# Side-chain recognition between a nanobody and Cmr5

The target is the CRISPR type III-B/RAMP module-associated protein Cmr5 from Paenibacillus aquistagni.

Target sequence: MKSIDHHYAKVAYQCVMQQSEATGSEAESYGRLCHKFPSMVMLNGLRLTATYFYSNHKEDPAYLRYLEDMGQALNFAEWNNIPDAEYRHLSRNALQASIWFKRYAEAILHVNAEQISLYKEGAQK

Starting nanobody, numbered sequentially along the chain: QVQLQESGGGLVQAGGSLRLSCAASGSTVSGNRTTWYRQAPGKQREWVATMTRKGKGFYASSVEGRFTLSRDNAKNTVYLQMNSLKPEDTAVYYCNLLTDDGSYWGQGTQVTVSS

This is the structural model for those sequences.
Amino acid sequence: MKSIDHHYAKVAYQCVMQQSEATGSEAESYGRLCHKFPSMVMLNGLRLTATYFYSNHKEDPAYLRYLEDMGQALNFAEWNNIPDAEYRHLSRNALQASIWFKRYAEAILHVNAEQISLYKEGAQK
Amino acid sequence: QVQLQESGGGLVQAGGSLRLSCAASGSTVSGNRTTWYRQAPGKQREWVATMTRKGKGFYASSVEGRFTLSRDNAKNTVYLQMNSLKPEDTAVYYCNLLTDDGSYWGQGTQVTVSS
């Protein structure tokens, strides 16, 4: 395991373990975001994804909790003002770290991407 | 209005100790996450330690074993005890409080460790 992956795995484990102590609905929300975040970054980029997460925290606190947890992994705190000079590096590192959050969401919170896809159909609205 | 006030910084010799305080008003430290970051001149802000909503502490590898978090709910304050300080610990230390309503920052307190 590369040194940086060891760091991401350690931080992600600690963050996700904290959510396992929350209520079932809080842990499920956080776990869903662990799966959603990398997909959104790949489709829409880090800046738009971070803005979306930041603006939704009033409706679901898990959005900010996830961003702050990712910030711990990446040594980054200003999600609403990502510097252009750091953007490419931060985006690559965020995707890399997010894999560990996904793995632990499955292993610890028991929240899987397949269950989310089966139960969340945008066309139903 | 949520406000945070850091204090306890100063000048100290290598190997010495300092205790930083993050006092909150307008919200509580109990039940919310408090995180310490630091930033040296010309460097990016670095995560140092996090106290969870339930009071458990997590630490960056660079400070683990030397820094300890504690919380006094009656004073609405989170502490960072910094032991065995090194010149590379020199930075402005910021506390962040993460609540369900938002993320809040203090103004920072300077820590300078001389060799």
């Amino acid at each position: 395991m590369k040194s940086i992956d060891h760091h991401y795995a350690k931080v992600a484990y600690q963050c996700v373990m904290q959510q396992s102590e929350a209520t079932g609905s809080e842990a499920e929300s956080y776990g869903r975001l662990c799966h959603k975040f990398p997909s959104m970054v790949m489709l829409n980029g880090l800046r738009l994804t971070a803005t979306y997460f930041y603006s939704n925290h009033k409706e679901d606190p898990a959005y900010l909790r996830y961003l702050e947890d990712m910030g711990q992994a990446l040594n980054f705190a200003e999600w609403n003002n990502i510097p252009d000079a750091e953007y490419r590096h931060l985006s690559r590192n965020a995707l890399q770290a997010s894999i560990w959050f996904k793995r632990y969401a499955e292993a610890i919170l028991h929240v899987n991407a397949e269950q989310i896809s089966l139960y969340k159909e945008g066309a139903q609205k | 209005q949520v406000q945070l006030q850091e204090s306890g910084g100063g000048l100290v010799q290598a190997g010495g100790s300092l205790r930083l305080s993050c006092a909150a008003s307008g919200s509580t430290v109990s039940g919310n996450r408090t995180t310490w970051y630091r930033q040296a001149p010309g460097k990016q802000r670095e995560w140092v330690a996090t106290m969870t909503r339930k009071g458990k502490g997590f630490y960056a590898s660079s400070v683990e074993g030397r820094f300890t978090l504690s919380r006094d709910n009656a004073k609405n304050t989170v502490y960072l005890q910094m032991n065995s300080l090194k010149p590379e610990d020199t930075a402005v230390y910021y506390c962040n409080l993460l609540t369900d309503d938002g993320s809040y920052w203090g103004q920072g307190t300077q820590v300078t460790v001389s060799s």

All structures and effects described here come from computation, and none from experiment.

## 1. Phe58Trp and Tyr59Met

Engagement of the target by the Phe58Trp/Tyr59Met variant is predicted to wane. In the parent sequence, meaning the best design so far, CDR2 residue Phe58 rests against the target's Gln14 and Gln18, while Tyr59 grazes target Lys10. The variant has no reliable docking geometry, so the fit of the larger ring cannot be judged. The starting sequence stays.

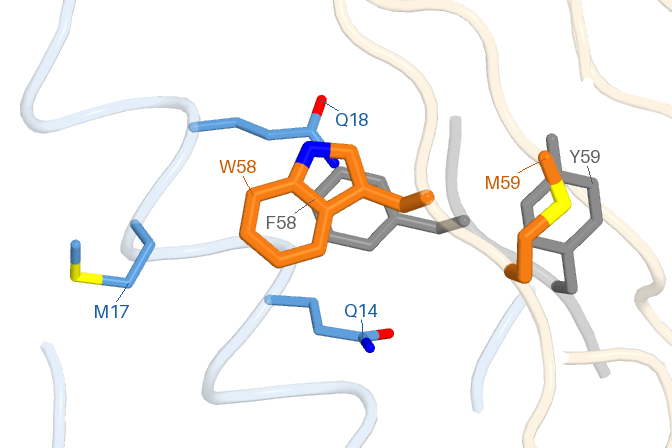
Phe58Trp and Tyr59Met near target Gln14, Met17 and Gln18, with old side chains gray, new ones orange and target residues blue. The close-ups each come from a single predicted structure, whose polar contacts are dashed; the description keeps to bonds found in a majority of the models.

## 2. Thr50Asn and Leu98Val

Thr50Asn with Leu98Val signals a possible loss of predicted affinity. Thr50 in CDR2 hydrogen-bonds to target Gln72, and Leu98 in CDR3 lies against target Leu64, Arg65 and Glu68. The mutations lengthen one side chain and shorten the other, but without a dependable model of the complex, neither can be blamed. Both are dropped.

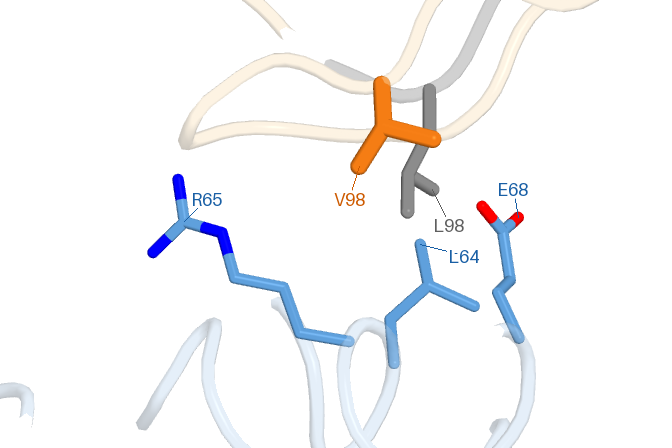
Leu98Val beside target Leu64, Arg65 and Glu68.

## 3. Thr52Ser, Phe58Trp and Leu98Val

The predicted affinity conferred by Thr52Ser, Phe58Trp and Leu98Val trails that of the parent sequence. CDR2 residue Thr52 shares target Gln18 with Phe58, so two mutations reshape one patch while the third trims CDR3. Again no clear binding mode emerges to explain the result, and the parent sequence is retained.

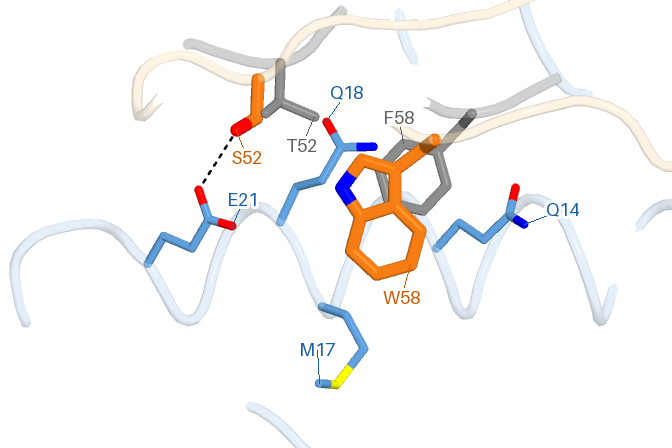
Phe58Trp and Thr52Ser near target Gln14, Met17, Gln18 and Glu21.

## 4. Arg33Lys, Thr52Ser and Asn96His

The set Arg33Lys, Thr52Ser and Asn96His outperforms the parent sequence in the prediction. Lysine preserves the CDR1 salt bridge to target Asp69, and serine still touches target Gln18. In CDR3, His96 lies against target Glu68, which asparagine hardly reached, and the binder's unchanged Lys54 settles against target Glu21. Added contact without loss of the charge pair plausibly explains the gain. All three mutations carry forward.

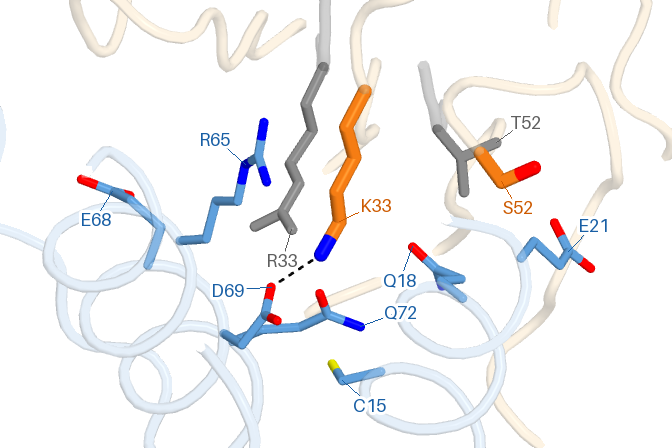
Arg33Lys and Thr52Ser with target Gln18, Glu21, Asp69 and Gln72.

## 5. Thr50Ser, Phe58Thr and Leu98Val

Thr50Ser, Phe58Thr and Leu98Val together are likely an improvement in modelled binding. Thr50 now only brushes the target's Gln18 and Gln72, and serine restores the hydrogen bond to Gln72. Thr58 keeps target Gln14 but releases Gln18, while Val98 keeps target Leu64 and Glu68 but releases Arg65. The recovered bond, or an easier fit of smaller side chains, may outweigh the lost packing. This variant becomes the parent sequence.

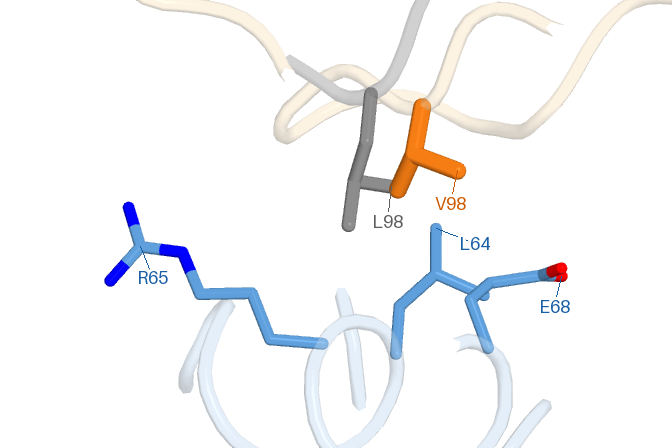
Leu98Val alongside target Leu64, Arg65 and Glu68.

## 6. Thr99Asp, Asp100Asn and Asp101Ser

For the binder carrying Thr99Asp, Asp100Asn and Asp101Ser in CDR3, predicted association is disfavored relative to the parent sequence. Asn100 still touches target Pro61, but a neutral hydrogen bond replaces the salt bridge to target Arg65. Ser101 preserves the backbone hydrogen bond to target His57, and Asp99 loses threonine's faint touch on target Leu64. The missing charge pair is the likeliest cost, and the set is discarded.

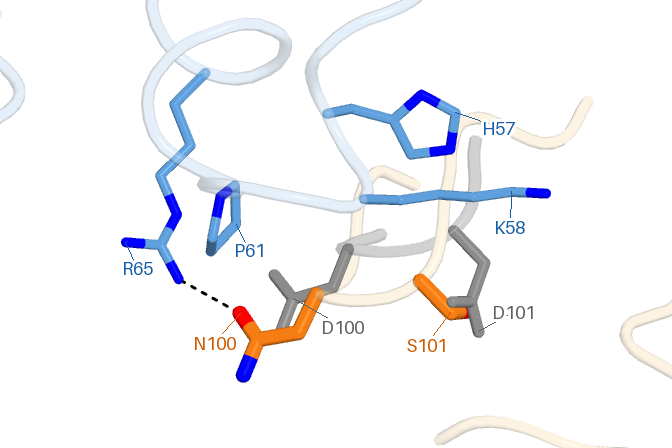
Asp100Asn and Asp101Ser near target His57, Lys58, Pro61 and Arg65.

## 7. Lys33Arg, Arg53Lys and Val98Leu

With Lys33Arg, Arg53Lys and Val98Leu, modelled engagement wanes sharply. In the parent sequence, Lys33 bonds to target Asp69 and Gln72, while Arg53 in CDR2 pairs with target Glu26 and lies against the like-charged target Arg65. Every charge is conserved and two mutations merely restore starting residues, yet no credible pose results. Side-chain shape may therefore matter as well as charge. The parent sequence stands.

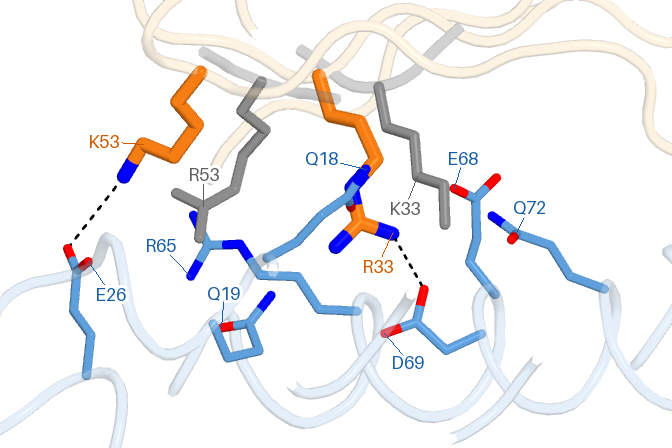
Lys33Arg and Arg53Lys near target Glu26, Arg65, Asp69 and Gln72.

## 8. Tyr59Leu, Asp100Tyr and Asp101Leu

Tyr59Leu, Asp100Tyr and Asp101Leu raise the prospect of a large loss in predicted affinity. Tyr59 has only glancing contact with target Lys10 and Gln14. The two aspartates, however, bond to target Arg65 and His57, and their bulky, uncharged replacements cannot form a salt bridge. That may be the cost, although the variant's placement is too uncertain to show it. None is kept.

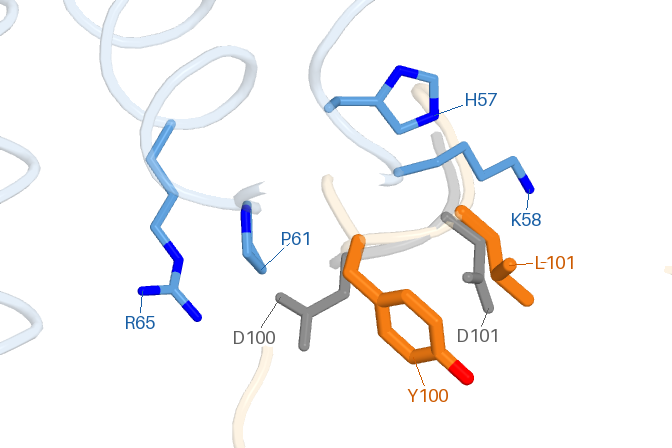
Asp100Tyr and Asp101Leu laid onto the earlier design's pose, near target His57, Lys58, Pro61 and Arg65.

## 9. Thr58Trp and Tyr59Met

The computed affinity conferred by Thr58Trp and Tyr59Met exceeds that of the parent sequence. Where threonine touched only target Gln14, the broad indole ring covers target Tyr13, Gln14, Met17 and Gln18. The Met59 backbone hydrogen-bonds to target Lys10. Elsewhere, the binder's Lys33 and Ser52 gain bonds to target Gln18 and Glu21, respectively, and framework Trp47 meets target Gln14, although Ser50 lets go of target Gln72.

The same two residues fared worse in variant 1, so their value appears to depend on the surrounding sequence, perhaps on the smaller neighbors now at 50 and 52. Both are adopted.

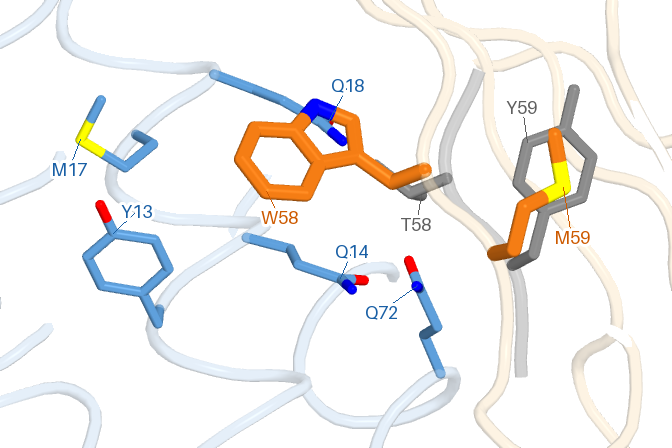
Thr58Trp and Tyr59Met with target Tyr13, Gln14, Met17, Gln18 and Gln72.

## 10. Ser52Gly, Thr99Asp and Ser103Leu

Ser52Gly, Thr99Asp and Ser103Leu underperform the parent sequence in the prediction. Both serine hydroxyls disappear, taking with them the bonds from position 52 to target Glu21 and from CDR3 position 103 to target Glu68. Leu103 touches target Tyr54 instead, and Asp99 remains peripheral. Ser50 regains target Gln72, but Lys33 loses target Gln18 and His96 no longer packs against target Glu68. The net loss of polar contacts probably explains the decline, and the set is dropped.

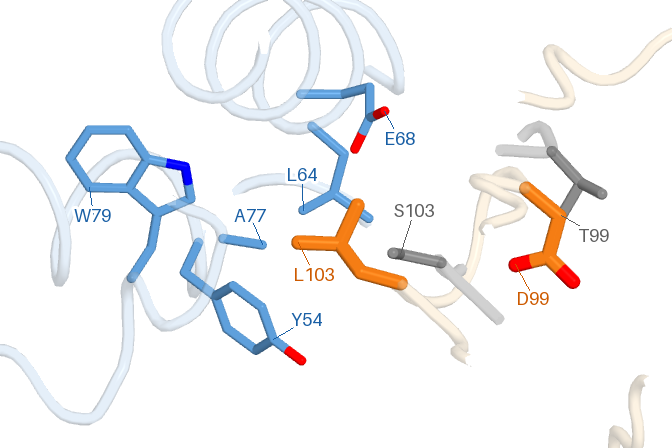
Ser103Leu and Thr99Asp near target Tyr54, Leu64 and Glu68.

## 11. Lys33Ser, Ser52Thr and Met59Asn

Lys33Ser, Ser52Thr and Met59Asn are likely a major setback for predicted binding. Lys33 links target Gln18, Asp69 and Gln72, and serine has neither its reach nor its charge. The other mutations alter residues bonded to target Glu21 and Lys10. Removing the lysine is a plausible cause, but no trustworthy complex is available to confirm it. The parent sequence is unchanged.

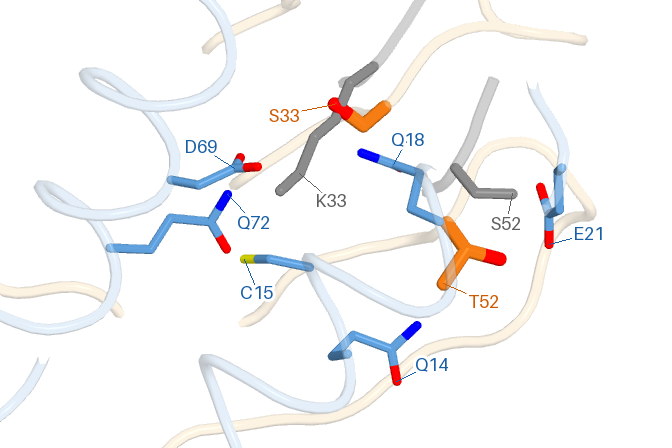
Lys33Ser and Ser52Thr near target Gln18, Glu21, Asp69 and Gln72.

## 12. Ser52Thr, Trp58Gln and Val98Leu

For the binder carrying Ser52Thr, Trp58Gln and Val98Leu, modelled association is strongly disfavored. Gln58 trades the indole's broad packing for a hydrogen bond to target Gln72, and Thr52 misses target Glu21. Framework Trp47 loses target Val11 and Gln14, while Lys33 loses target Gln18. Other contacts appear, from Leu98 to target Arg65, Ser50 to target Gln72 and Lys56 to target Glu21, but they apparently cannot replace the aromatic cover. The variant is set aside.

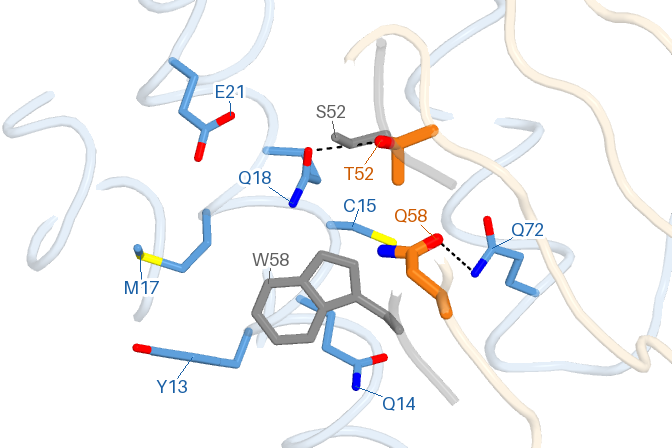
Trp58Gln and Ser52Thr with target Tyr13, Gln14, Met17, Gln18, Glu21 and Gln72.

## 13. Arg53His and His96Asp

Predicted engagement falls steeply with Arg53His and His96Asp. Histidine is shorter than arginine and mostly neutral, making it a poor partner for target Glu26. Asp96 puts a negative charge where histidine hydrogen-bonded to target Glu68, inviting repulsion. Either could be responsible, as the variant finds no convincing pose. Neither is retained.

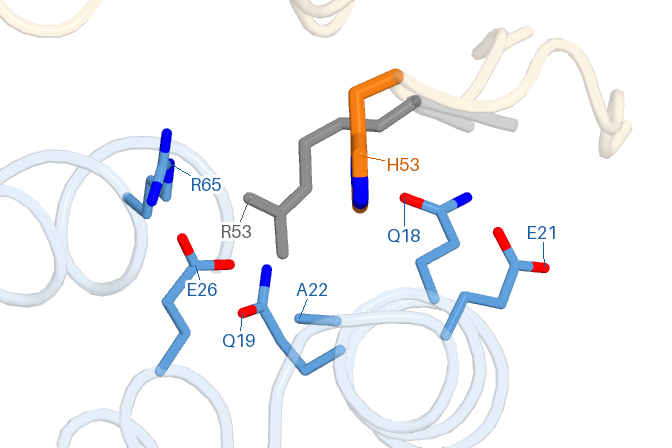
Arg53His near target Gln19, Glu21, Glu26 and Arg65.

## 14. Lys33Thr and Met59Trp

Lys33Thr with Met59Trp points to a large loss of computed affinity. Neither new residue holds a stable contact, so the bonds from position 33 to target Gln18, Asp69 and Gln72 vanish, as does that from position 59 to target Lys10. Ser50 and Trp58 bond to target Gln72, but the binder's Trp47, Ser52 and Trp58 lose their hold on target Gln14, Glu21 and Tyr13, respectively. As in variant 11, a short residue at 33 seems unable to anchor this region. The parent sequence stays.

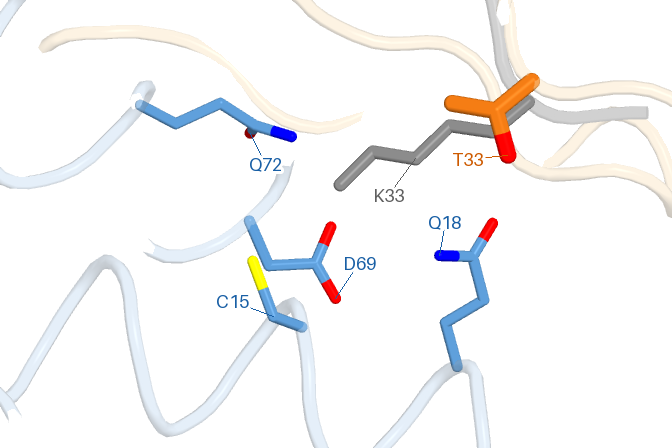
Lys33Thr near target Cys15, Gln18, Asp69 and Gln72.

## 15. Ser52Gln, Gly102Asn and Ser103His

The predicted affinity conferred by Ser52Gln, Gly102Asn and Ser103His falls far below that of the parent sequence. The serines sit against the target, bonding to its Glu21 and Glu68, and Gly102 skims target Leu64. All three replacements are larger, so crowding is possible, though the binding mode is too poorly defined to tell. The set is dropped.

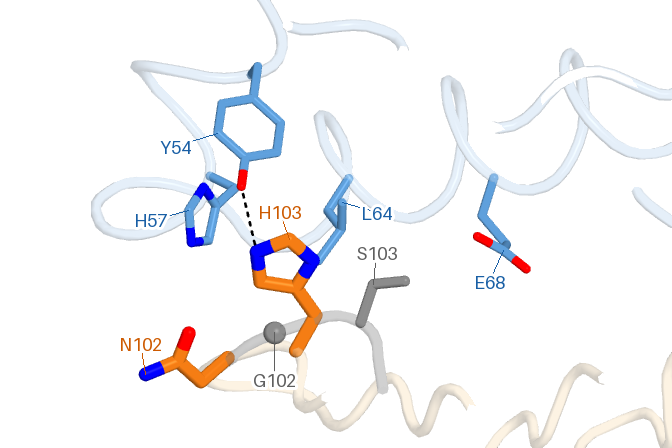
Ser103His and Gly102Asn near target Tyr54, His57, Leu64 and Glu68.

## 16. Ser50Asn, Arg53Lys and Gly102Lys

Ser50Asn, Arg53Lys and Gly102Lys underperform the parent sequence by a wide predicted margin. Asn50 adds target Gln72 to serine's bond with target Gln18, Lys53 keeps the salt bridge to target Glu26, and Lys102 remains marginal. These local contacts do not explain the decline. The visible losses lie elsewhere: Lys33 with target Gln18, Trp58 with target Tyr13, and the His96 hydrogen bond to target Glu68. The parent sequence is kept.

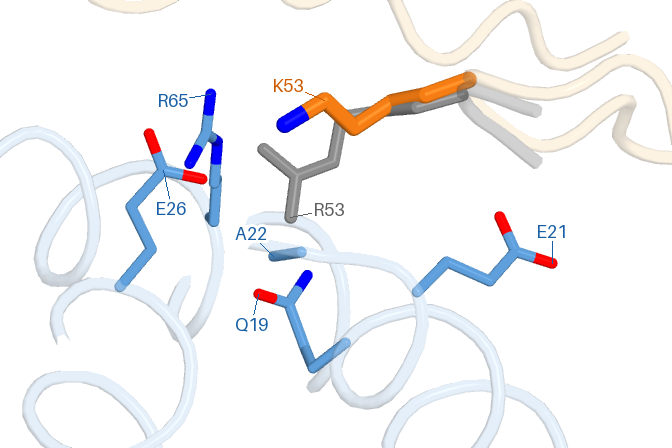
Arg53Lys with target Gln19, Glu21, Glu26 and Arg65.

## 17. Thr35Leu, Ser50Asn and Met59Trp

Thr35Leu, Ser50Asn and Met59Trp are likely an improvement in predicted binding. In CDR1, leucine reaches target Gln72, with which threonine had no lasting contact. The Asn50 amide, both donor and acceptor, bridges target Gln18 and Gln72, where serine held only Gln18. The backbone bond at 59 moves from target Lys10 to Gln14, and Trp58 releases target Tyr13.

Fuller contact around target Gln72 may account for the gain. Asn50 and Trp59 each appeared in poorer variants, however, and no mutation here is tested alone. All three are adopted.

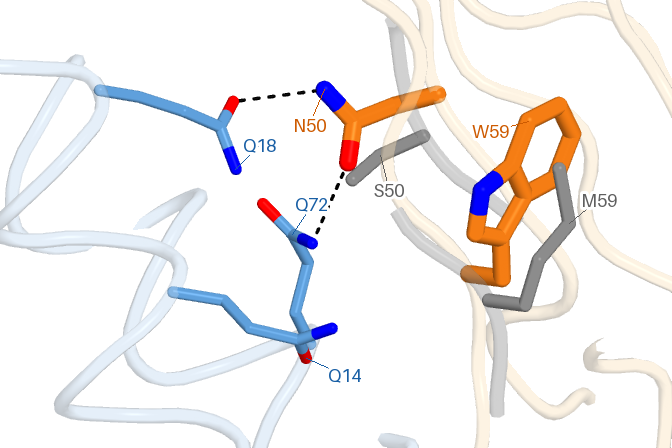
Ser50Asn and Met59Trp with target Gln14, Gln18 and Gln72.

## What the predictions favor against Cmr5

Variant 17 is the best design overall, with a confidently modelled interface and predicted binding far better than that of the starting nanobody.

Final sequence: QVQLQESGGGLVQAGGSLRLSCAASGSTVSGNKTLWYRQAPGKQREWVANMSRKGKGWWASSVEGRFTLSRDNAKNTVYLQMNSLKPEDTAVYYCHLVTDDGSYWGQGTQVTVSS

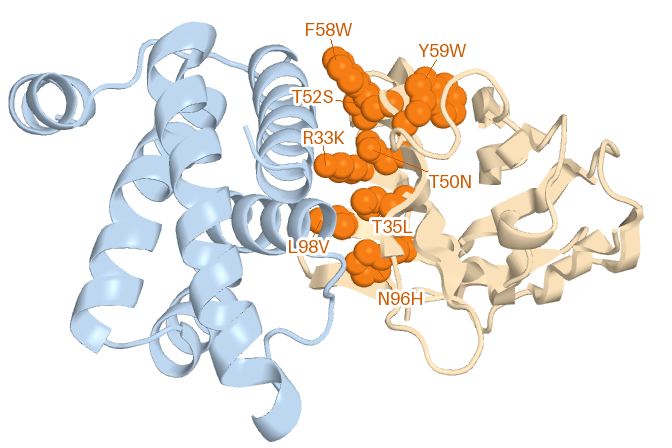
The final complex, with the target pale blue, the binder pale orange and side chains that differ from the start as orange spheres.

The predictions favor complementary charges on this largely helical, polar surface. Binder Lys33 pairs with target Asp69, Arg53 with target Glu26, Asp100 with target Arg65, and framework Glu64 with target Lys10.

The target's glutamines take both packing and hydrogen bonds. A broad aromatic at binder position 58 covers target Gln14, Met17 and Gln18, while Leu35 and Trp47 lie against target Gln72 and Asn50 links it to Gln18. Small hydroxyl residues suit binder positions 52 and 103, facing target Glu21 and Glu68, and His96 and a compact Val98 also meet Glu68. Binder positions 59 and 101 contribute through their backbones.

The predictions disfavor sets that shorten Lys33, replace Arg53, neutralize Asp100, exchange Trp58 for glutamine, put an acid at 96, or remove or enlarge the final serines at 52 and 103. Because mutations were always made in groups, these preferences are inferences, and a residue that fares poorly in one sequence may suit another.